Variants of a minibinder against a PIN family toxin

The target was a putative toxin component of a toxin-antitoxin system, of the PIN family, from Pseudomonadota.

Target sequence: MTKLVLDTDVIVAAMRSPTGASAALLGEALKKRLILLASVPLFIEYEAKCTEPEHLTAAGLTQLQSQLFLDGIAAIAQPVKTHYLWRPMLHDPNDEMVLEIAVNGGADAIVTFNLKDYGAVPGTFNIEVIKPSTAIRRLRQ

Starting binder sequence: SRKTFKEAPIVFLLFFYAVFDRQKKNGELSEEDIEVFEDFLSEFLDVINMTKEEFLKMYEKFK

Here is the predicted structure of the unmutated complex.
């Protein structure tokens, strides 16, 4: 079964665009066609970003509705609890957190809109970095 | 928890439909976007064995 870590930008996009590839990936996770990996720190970042007033306003959502969305993600995600210590390899601590989850959880890919933030580092662990549209296209082949 | 797992698919679908419905009413979606979402909705409702009529009744209580 395909195992993915969704970067926070993908989760925000899914909240804001139900017709987009990001929302489609969450739909496939609900159907049990992929395993969504997350950690407590990553979910805290999902919550912080999805409840920012800018994103709520753009999506036309109340705080309660955004919390229902986040509760749905928490219900379907497979938790990754292991914190492996390694030397920092990326500039952004949030990207480092995503990479750690991907390595410790045995992810096939990190899904993000910002491929260059990860460079070649995930490839050294046999982890791809792909956009949501690429991920959904491969899942549906 | 088993209750949470059973309720999560429906709550997610209601959430996605609420955002979709708003965007459609505001003219933010192309005809292709609408078709894509409606195909998604139909497929997902089949997986959970729910009719669109049953779903829309739940949506009216949700919104």
């Amino acid at each position: 079964m395909t195992k993915l870590v969704l970067d926070t930008d993908v989760i925000v996009a899914a909240m804001r665009s139900p017709t987009g590839a990001s929302a489609a990936l969450l739909g496939e996770a609900l159907k049990k066609r992929l395993i969504l990996l997350a950690s407590v720190p990553l979910f805290i970042e999902y919550e912080a970003k999805c409840t920012e007033p800018e994103h709520l306003t753009a999506a036309g959502l109340t705080q309660l509705q955004s919390q229902l969305f986040l509760d749905g993600i928490a219900a379907i995600a497979q938790p990754v609890k292991t914190h492996y210590l390694w030397r920092p390899m990326l500039h952004d601590p949030n990207d480092e957190m995503v990479l750690e989850i991907a390595v410790n959880g045995g992810a096939d890919a990190i899904v993000t809109f910002n491929l260059k933030d990860y460079g070649a580092v995930p490839g050294t662990f046999n982890i791809e970095v792909i956009k949501p549209s690429t991920a959904i296209r491969r899942l549906r082949q | 928890s088993r209750k949470t797992f059973k309720e999560a698919p429906i709550v997610f679908l209601l959430f996605f439909y609420a955002v979709f419905d708003r965007q459609k009413k505001n003219g933010e979606l192309s005809e292709e976007d609408i078709e894509v979402f409606e195909d998604f909705l139909s497929e997902f409702l089949d997986v959970i064995n729910m009719t669109k009529e049953e779903f829309l009744k739940m949506y009216e209580k949700f919104k």

Nothing was measured in a laboratory: all structures and outcomes were computational predictions.

The first mutant carried the binder swaps F12→L and Q23→Y. F12 lay against target L26, L30, F69, G72, I73 and I76, while Q23 hydrogen-bonded to the backbone of target R16. The variant was predicted to bind worse than the starting design, which remained the incumbent. It could not be placed reliably, so neither the smaller side chain at 12 nor the loss of the amide could be singled out.

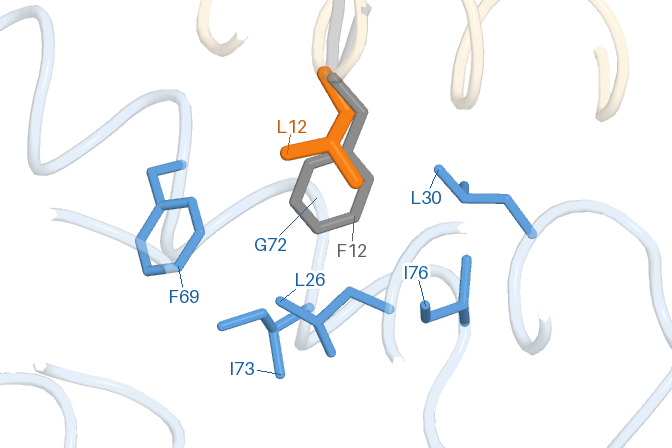
F12→L overlaid on the incumbent's pose near target L26, L30 and F69, with the old side chain gray, the new orange and target residues blue. Throughout, dashed lines are the polar contacts of just the one model drawn; some don't hold up in repeat predictions, and the text doesn't count them.

F16→V and F44→D replaced rings that touched target P18, A23, L26 and F69, and target L30, respectively. By the model's reckoning, this was a weaker binder than the incumbent. Its pose was uncertain, though a carboxylate would plausibly sit poorly against a leucine.

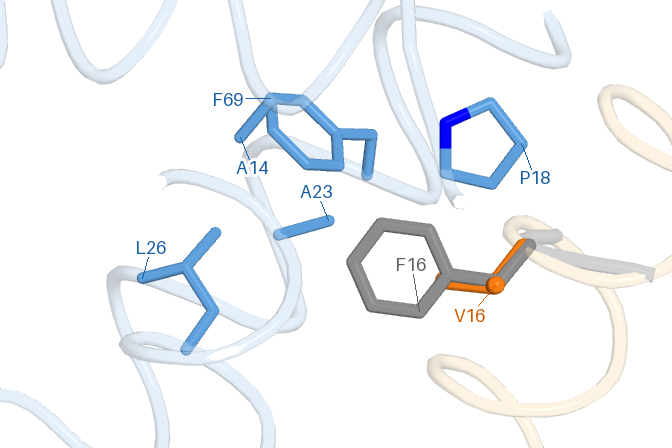
F16→V overlaid on the incumbent's pose near target P18, A23, L26 and F69.

T4→S altered a loop residue with no lasting contact, and F16→R replaced the ring beside target P18 and F69. The mutant bound worse in the prediction. No dependable pose emerged; placing a charge among nonpolar groups may have been costly.

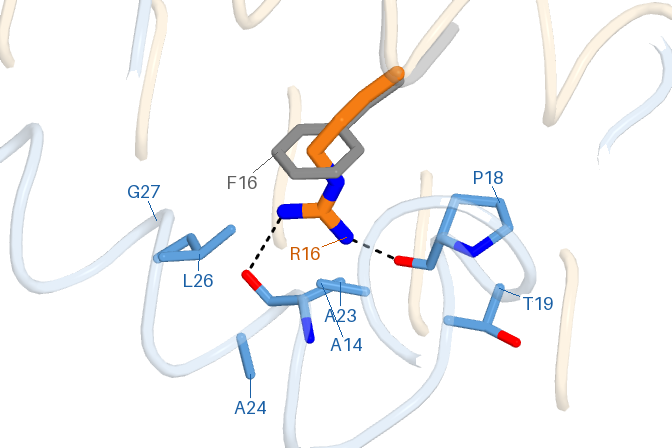
F16→R near target P18, T19, A23 and L26.

F12→N changed the ring amid target L30, F69 and I73, while V19→I changed a contact with target P18 and L61. Binding was expected to be worse. The geometry was unresolved, but a polar amide would probably shed water for little return in that hydrophobic patch.

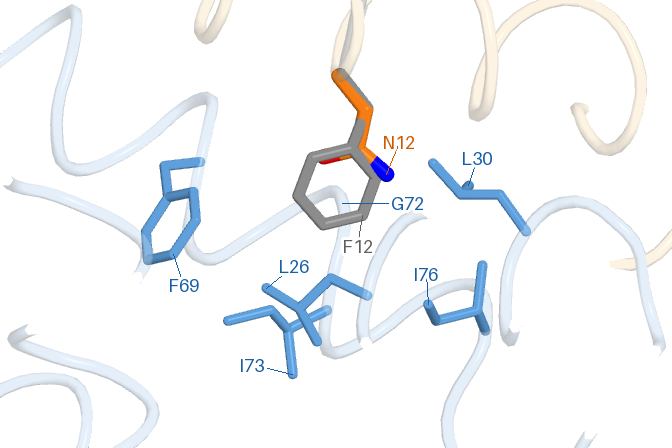
F12→N overlaid on the incumbent's pose near target L30, F69 and I73.

F15→Q removed a ring touching target M15, L61 and F69, and E43→Q neutralised the salt-bridge partner of target K31. The model judged this mutant weaker than the incumbent. Without a trustworthy pose, lost nonpolar packing and lost charge pairing were both possible causes.

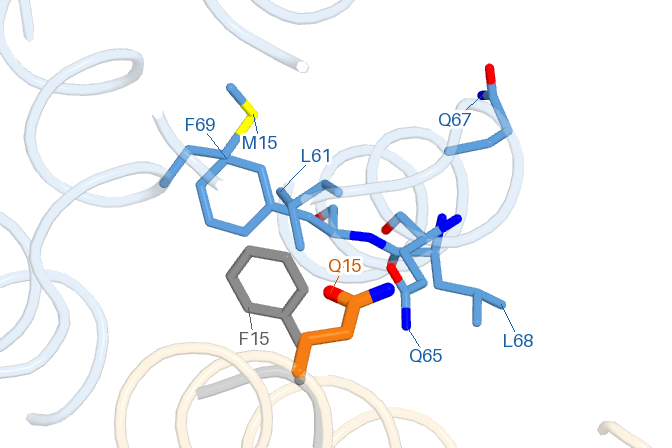
F15→Q overlaid on the incumbent's pose near target M15, L61 and F69.

F37→H and E43→F altered the partners of target P18 and K31, respectively. Computed binding was worse. The model settled on no clear placement, but phenylalanine cannot form a salt bridge, which may have contributed.

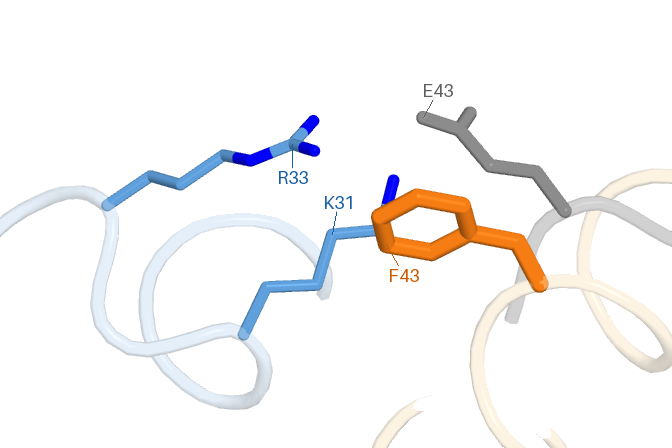
E43→F near target K31 and R33.

R2→P changed a loop residue without a steady partner, and F44→L changed a ring resting on target L30. The variant was predicted to bind far better and became the incumbent. P2 met target D71, and L44 fitted against target G27, L30 and K31. Binder F15 and V36 also gained contacts with target Q65 and T19, respectively. Leucine may have suited the target's helical surface better than a broad ring, although the contributions of the swaps were not separated.

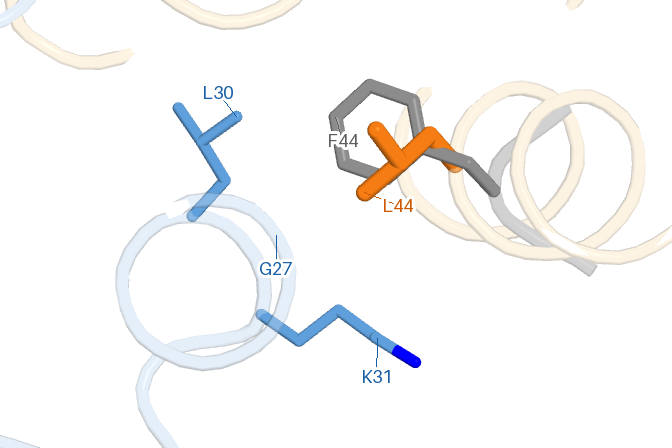
F44→L near target G27, L30 and K31.

F20→M was paired with E43→L. F20 only grazed target P18, whereas E43 bridged to target K31 while lying near the like-charged target E28. By the model's reckoning, this was a far weaker binder. M20 stayed marginal, and L43 lay against target G27 and K31, but binder D33, F40 and L44 lost their respective contacts with target T19, G27 and L30. The salt bridge had perhaps held the binder's second helix in place, consistent with both earlier mutants that removed it.

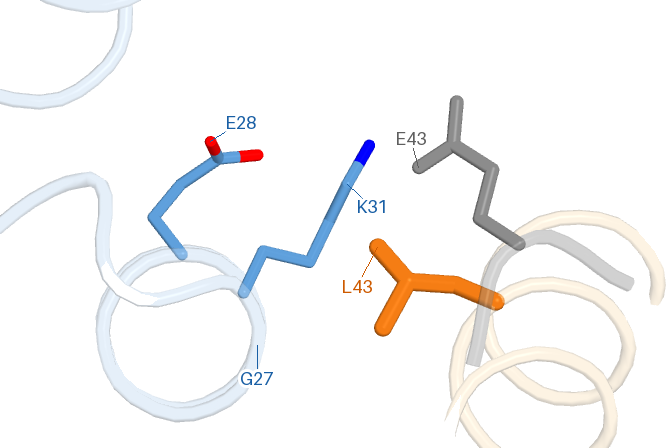
E43→L near target G27, E28 and K31.

F12→L and F15→P removed two rings from the first helix. F12 had touched target L30, F69, G72, I73 and I76, and F15 had touched target M15, L61, Q65 and F69. The mutant bound better in the model and took over as incumbent. L12 kept only target L30 and F69, and P15 met target L68 and F69. Binder V11 gained target D71 and G72, and binder F16 reached target L26. Proline usually strains a helix, but here the smaller residues may have let it settle differently against the target.

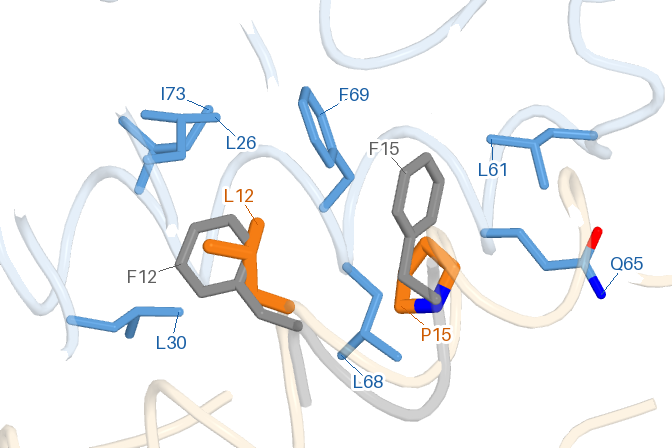
F12→L and F15→P near target L30, L61, L68 and F69.

R22→T came with F40→M. R22 hydrogen-bonded to the backbone of target A58 and A59 and touched target G60; F40 covered target G27. Predicted binding was about equal, and the incumbent stayed. T22 had no steady contact, M40 merely brushed target P18, A23, A24 and G27, and binder L29 gained target T19. The contacts did not readily explain why the losses cost so little.

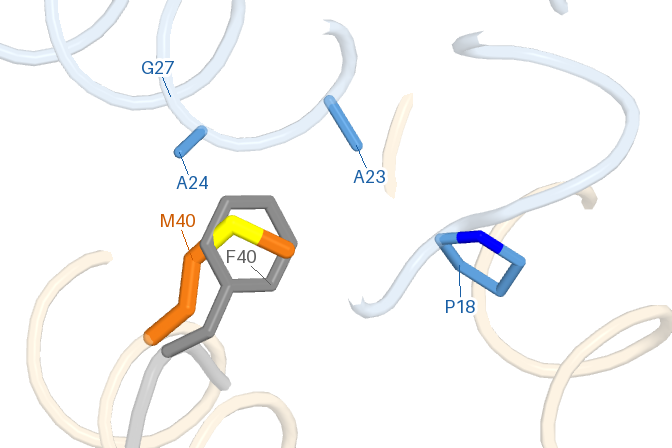
F40→M near target P18, A23, A24 and G27.

L12→F restored a ring where leucine touched target L30 and F69, while F16→S removed one touching target P18, A23, L26 and F69. The model rated this a stronger binder, and both swaps were kept. F12 added target L26 and I73, S16 made only glancing contact, and binder P15 gained target L61 and Q65. One ring may have fitted this patch best from position 12, though serine was not shown to help on its own.

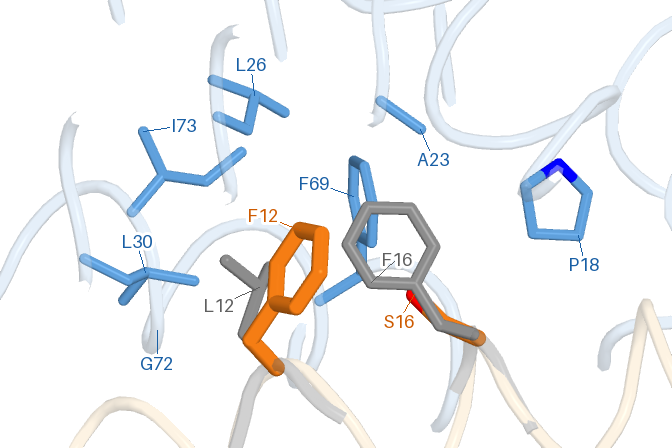
L12→F and F16→S near target P18, L26, L30, F69 and I73.

F40→L changed a contact with target A23 and G27, and V47→L one with target K31. The variant bound about as well in the prediction and was not retained. L47 still met target K31, while L40 scarcely reached the surface. As with methionine, the ring at 40 appeared replaceable.

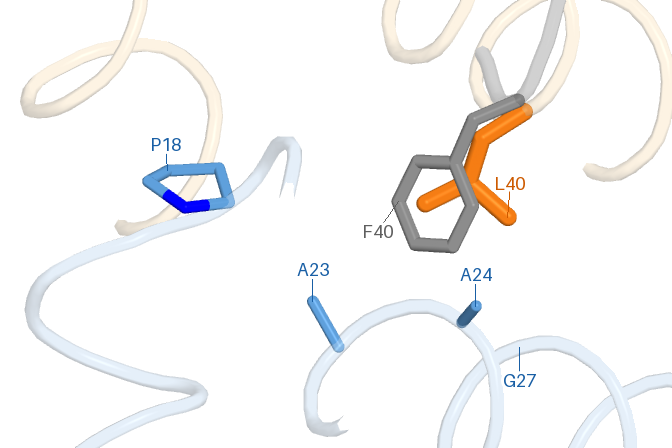
F40→L near target P18, A23, A24 and G27.

P2→W replaced a proline that now lacked steady contact, and L44→Q replaced the leucine against target G27, L30 and K31. Binding was predicted to be worse. W2 found no stable partner, whereas Q44 kept those neighbours and hydrogen-bonded to the backbone of target G27. That bond may not have repaid the cost of burying an amide, although an effect of tryptophan could not be excluded.

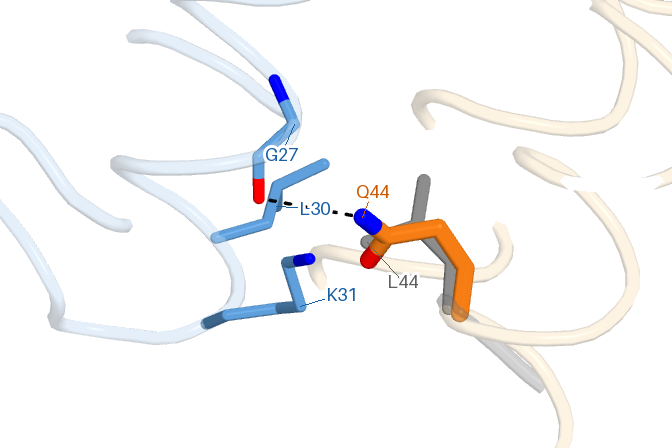
L44→Q near target G27, L30 and K31.

F5→L changed a ring on target L68, and P9→I a residue that skimmed target L30. By the model's reckoning, this was a stronger binder, and it became the incumbent. L5 met target K32, I9 rested properly on target L30, and binder P2 reached target A75. Isoleucine plausibly supplied fuller packing and a backbone NH for the helix, but either swap could have produced the gain.

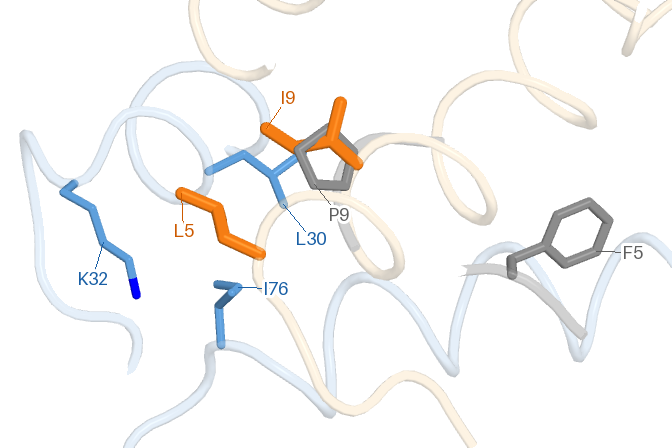
F5→L and P9→I near target L30, K32 and I76, with the old binder overlaid on the new pose.

F20→V replaced a ring faintly touching target P18 and T19, and F37→E one lying on target P18. Modelled binding was about the same, leaving the incumbent in place. V20 now met target P18, perhaps compensating for E37, which only grazed target T19.

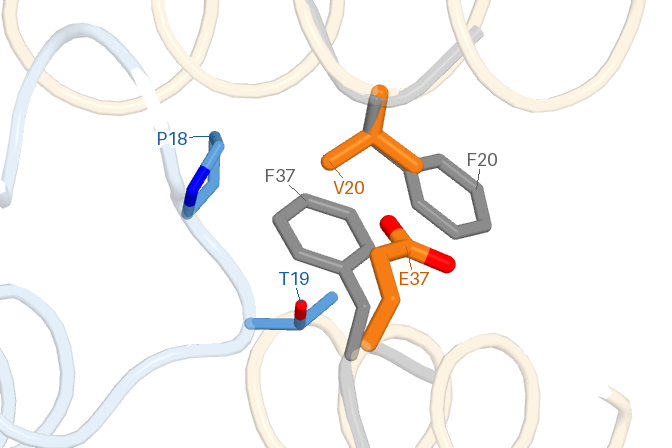
F20→V and F37→E near target P18 and T19.

Q23→D altered the hydrogen-bond partner of the backbone at target R16, and F62→Q a contact with target Q65. The variant was expected to bind about equally and was not adopted. D23 lost the bond and Q62 had no lasting contact, but binder R22 gained a hydrogen bond to the backbone of target T57 and packing with target A59, possibly offsetting the losses.

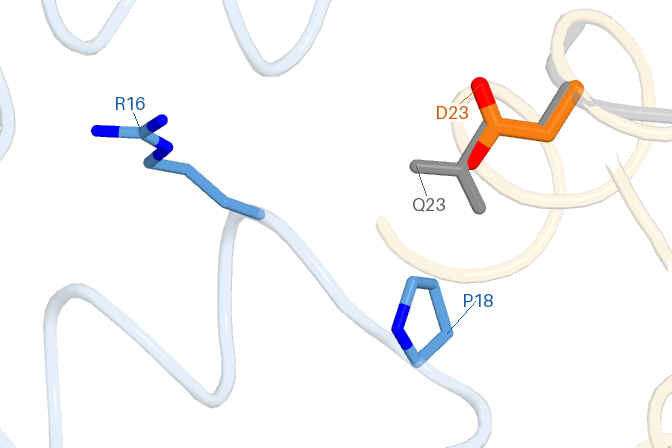
Q23→D near target R16 and P18.

The best design overall carried R2→P, F5→L, P9→I, F15→P, F16→S and F44→L. It was predicted to bind far better than the start, with a confidently modelled interface.

Final binder sequence: SPKTLKEAIIVFLLPSYAVFDRQKKNGELSEEDIEVFEDFLSELLDVINMTKEEFLKMYEKFK

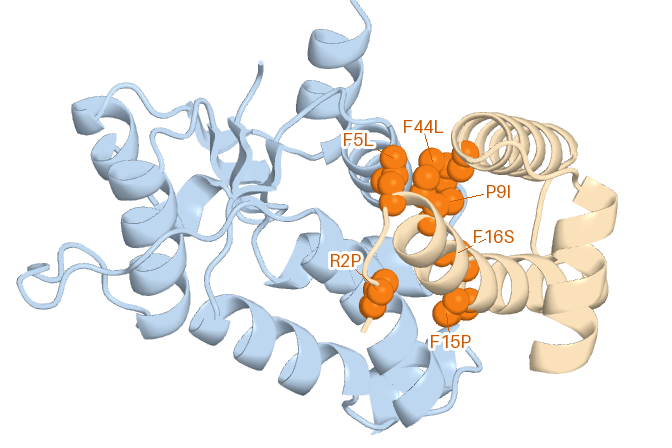
The final complex, with the target pale blue, the binder pale orange and side chains differing from the start as orange spheres.

The predictions favored a hydrophobic first helix without excess bulk: F12 against target L26, L30, F69 and I73, I9 against target L30, and compact V11, P15 and V19 across target L68, L61 and P18. Leucine at 12 and a small residue at 16 each appeared in both stronger and weaker predicted binders, so their value seemed to depend on the surrounding sequence. On the second helix, the predictions favored leucine at 44 beside target G27 and L30, and glutamate at 43 paired with target K31. Binder positions 22, 23, 37, 40, 47 and 62 tolerated at least one replacement. Because all swaps came in pairs, these assignments remained inferences, but the modelled results argued against removing the negative charge at 43, placing polar residues at 12 or 44, or introducing arginine at 16.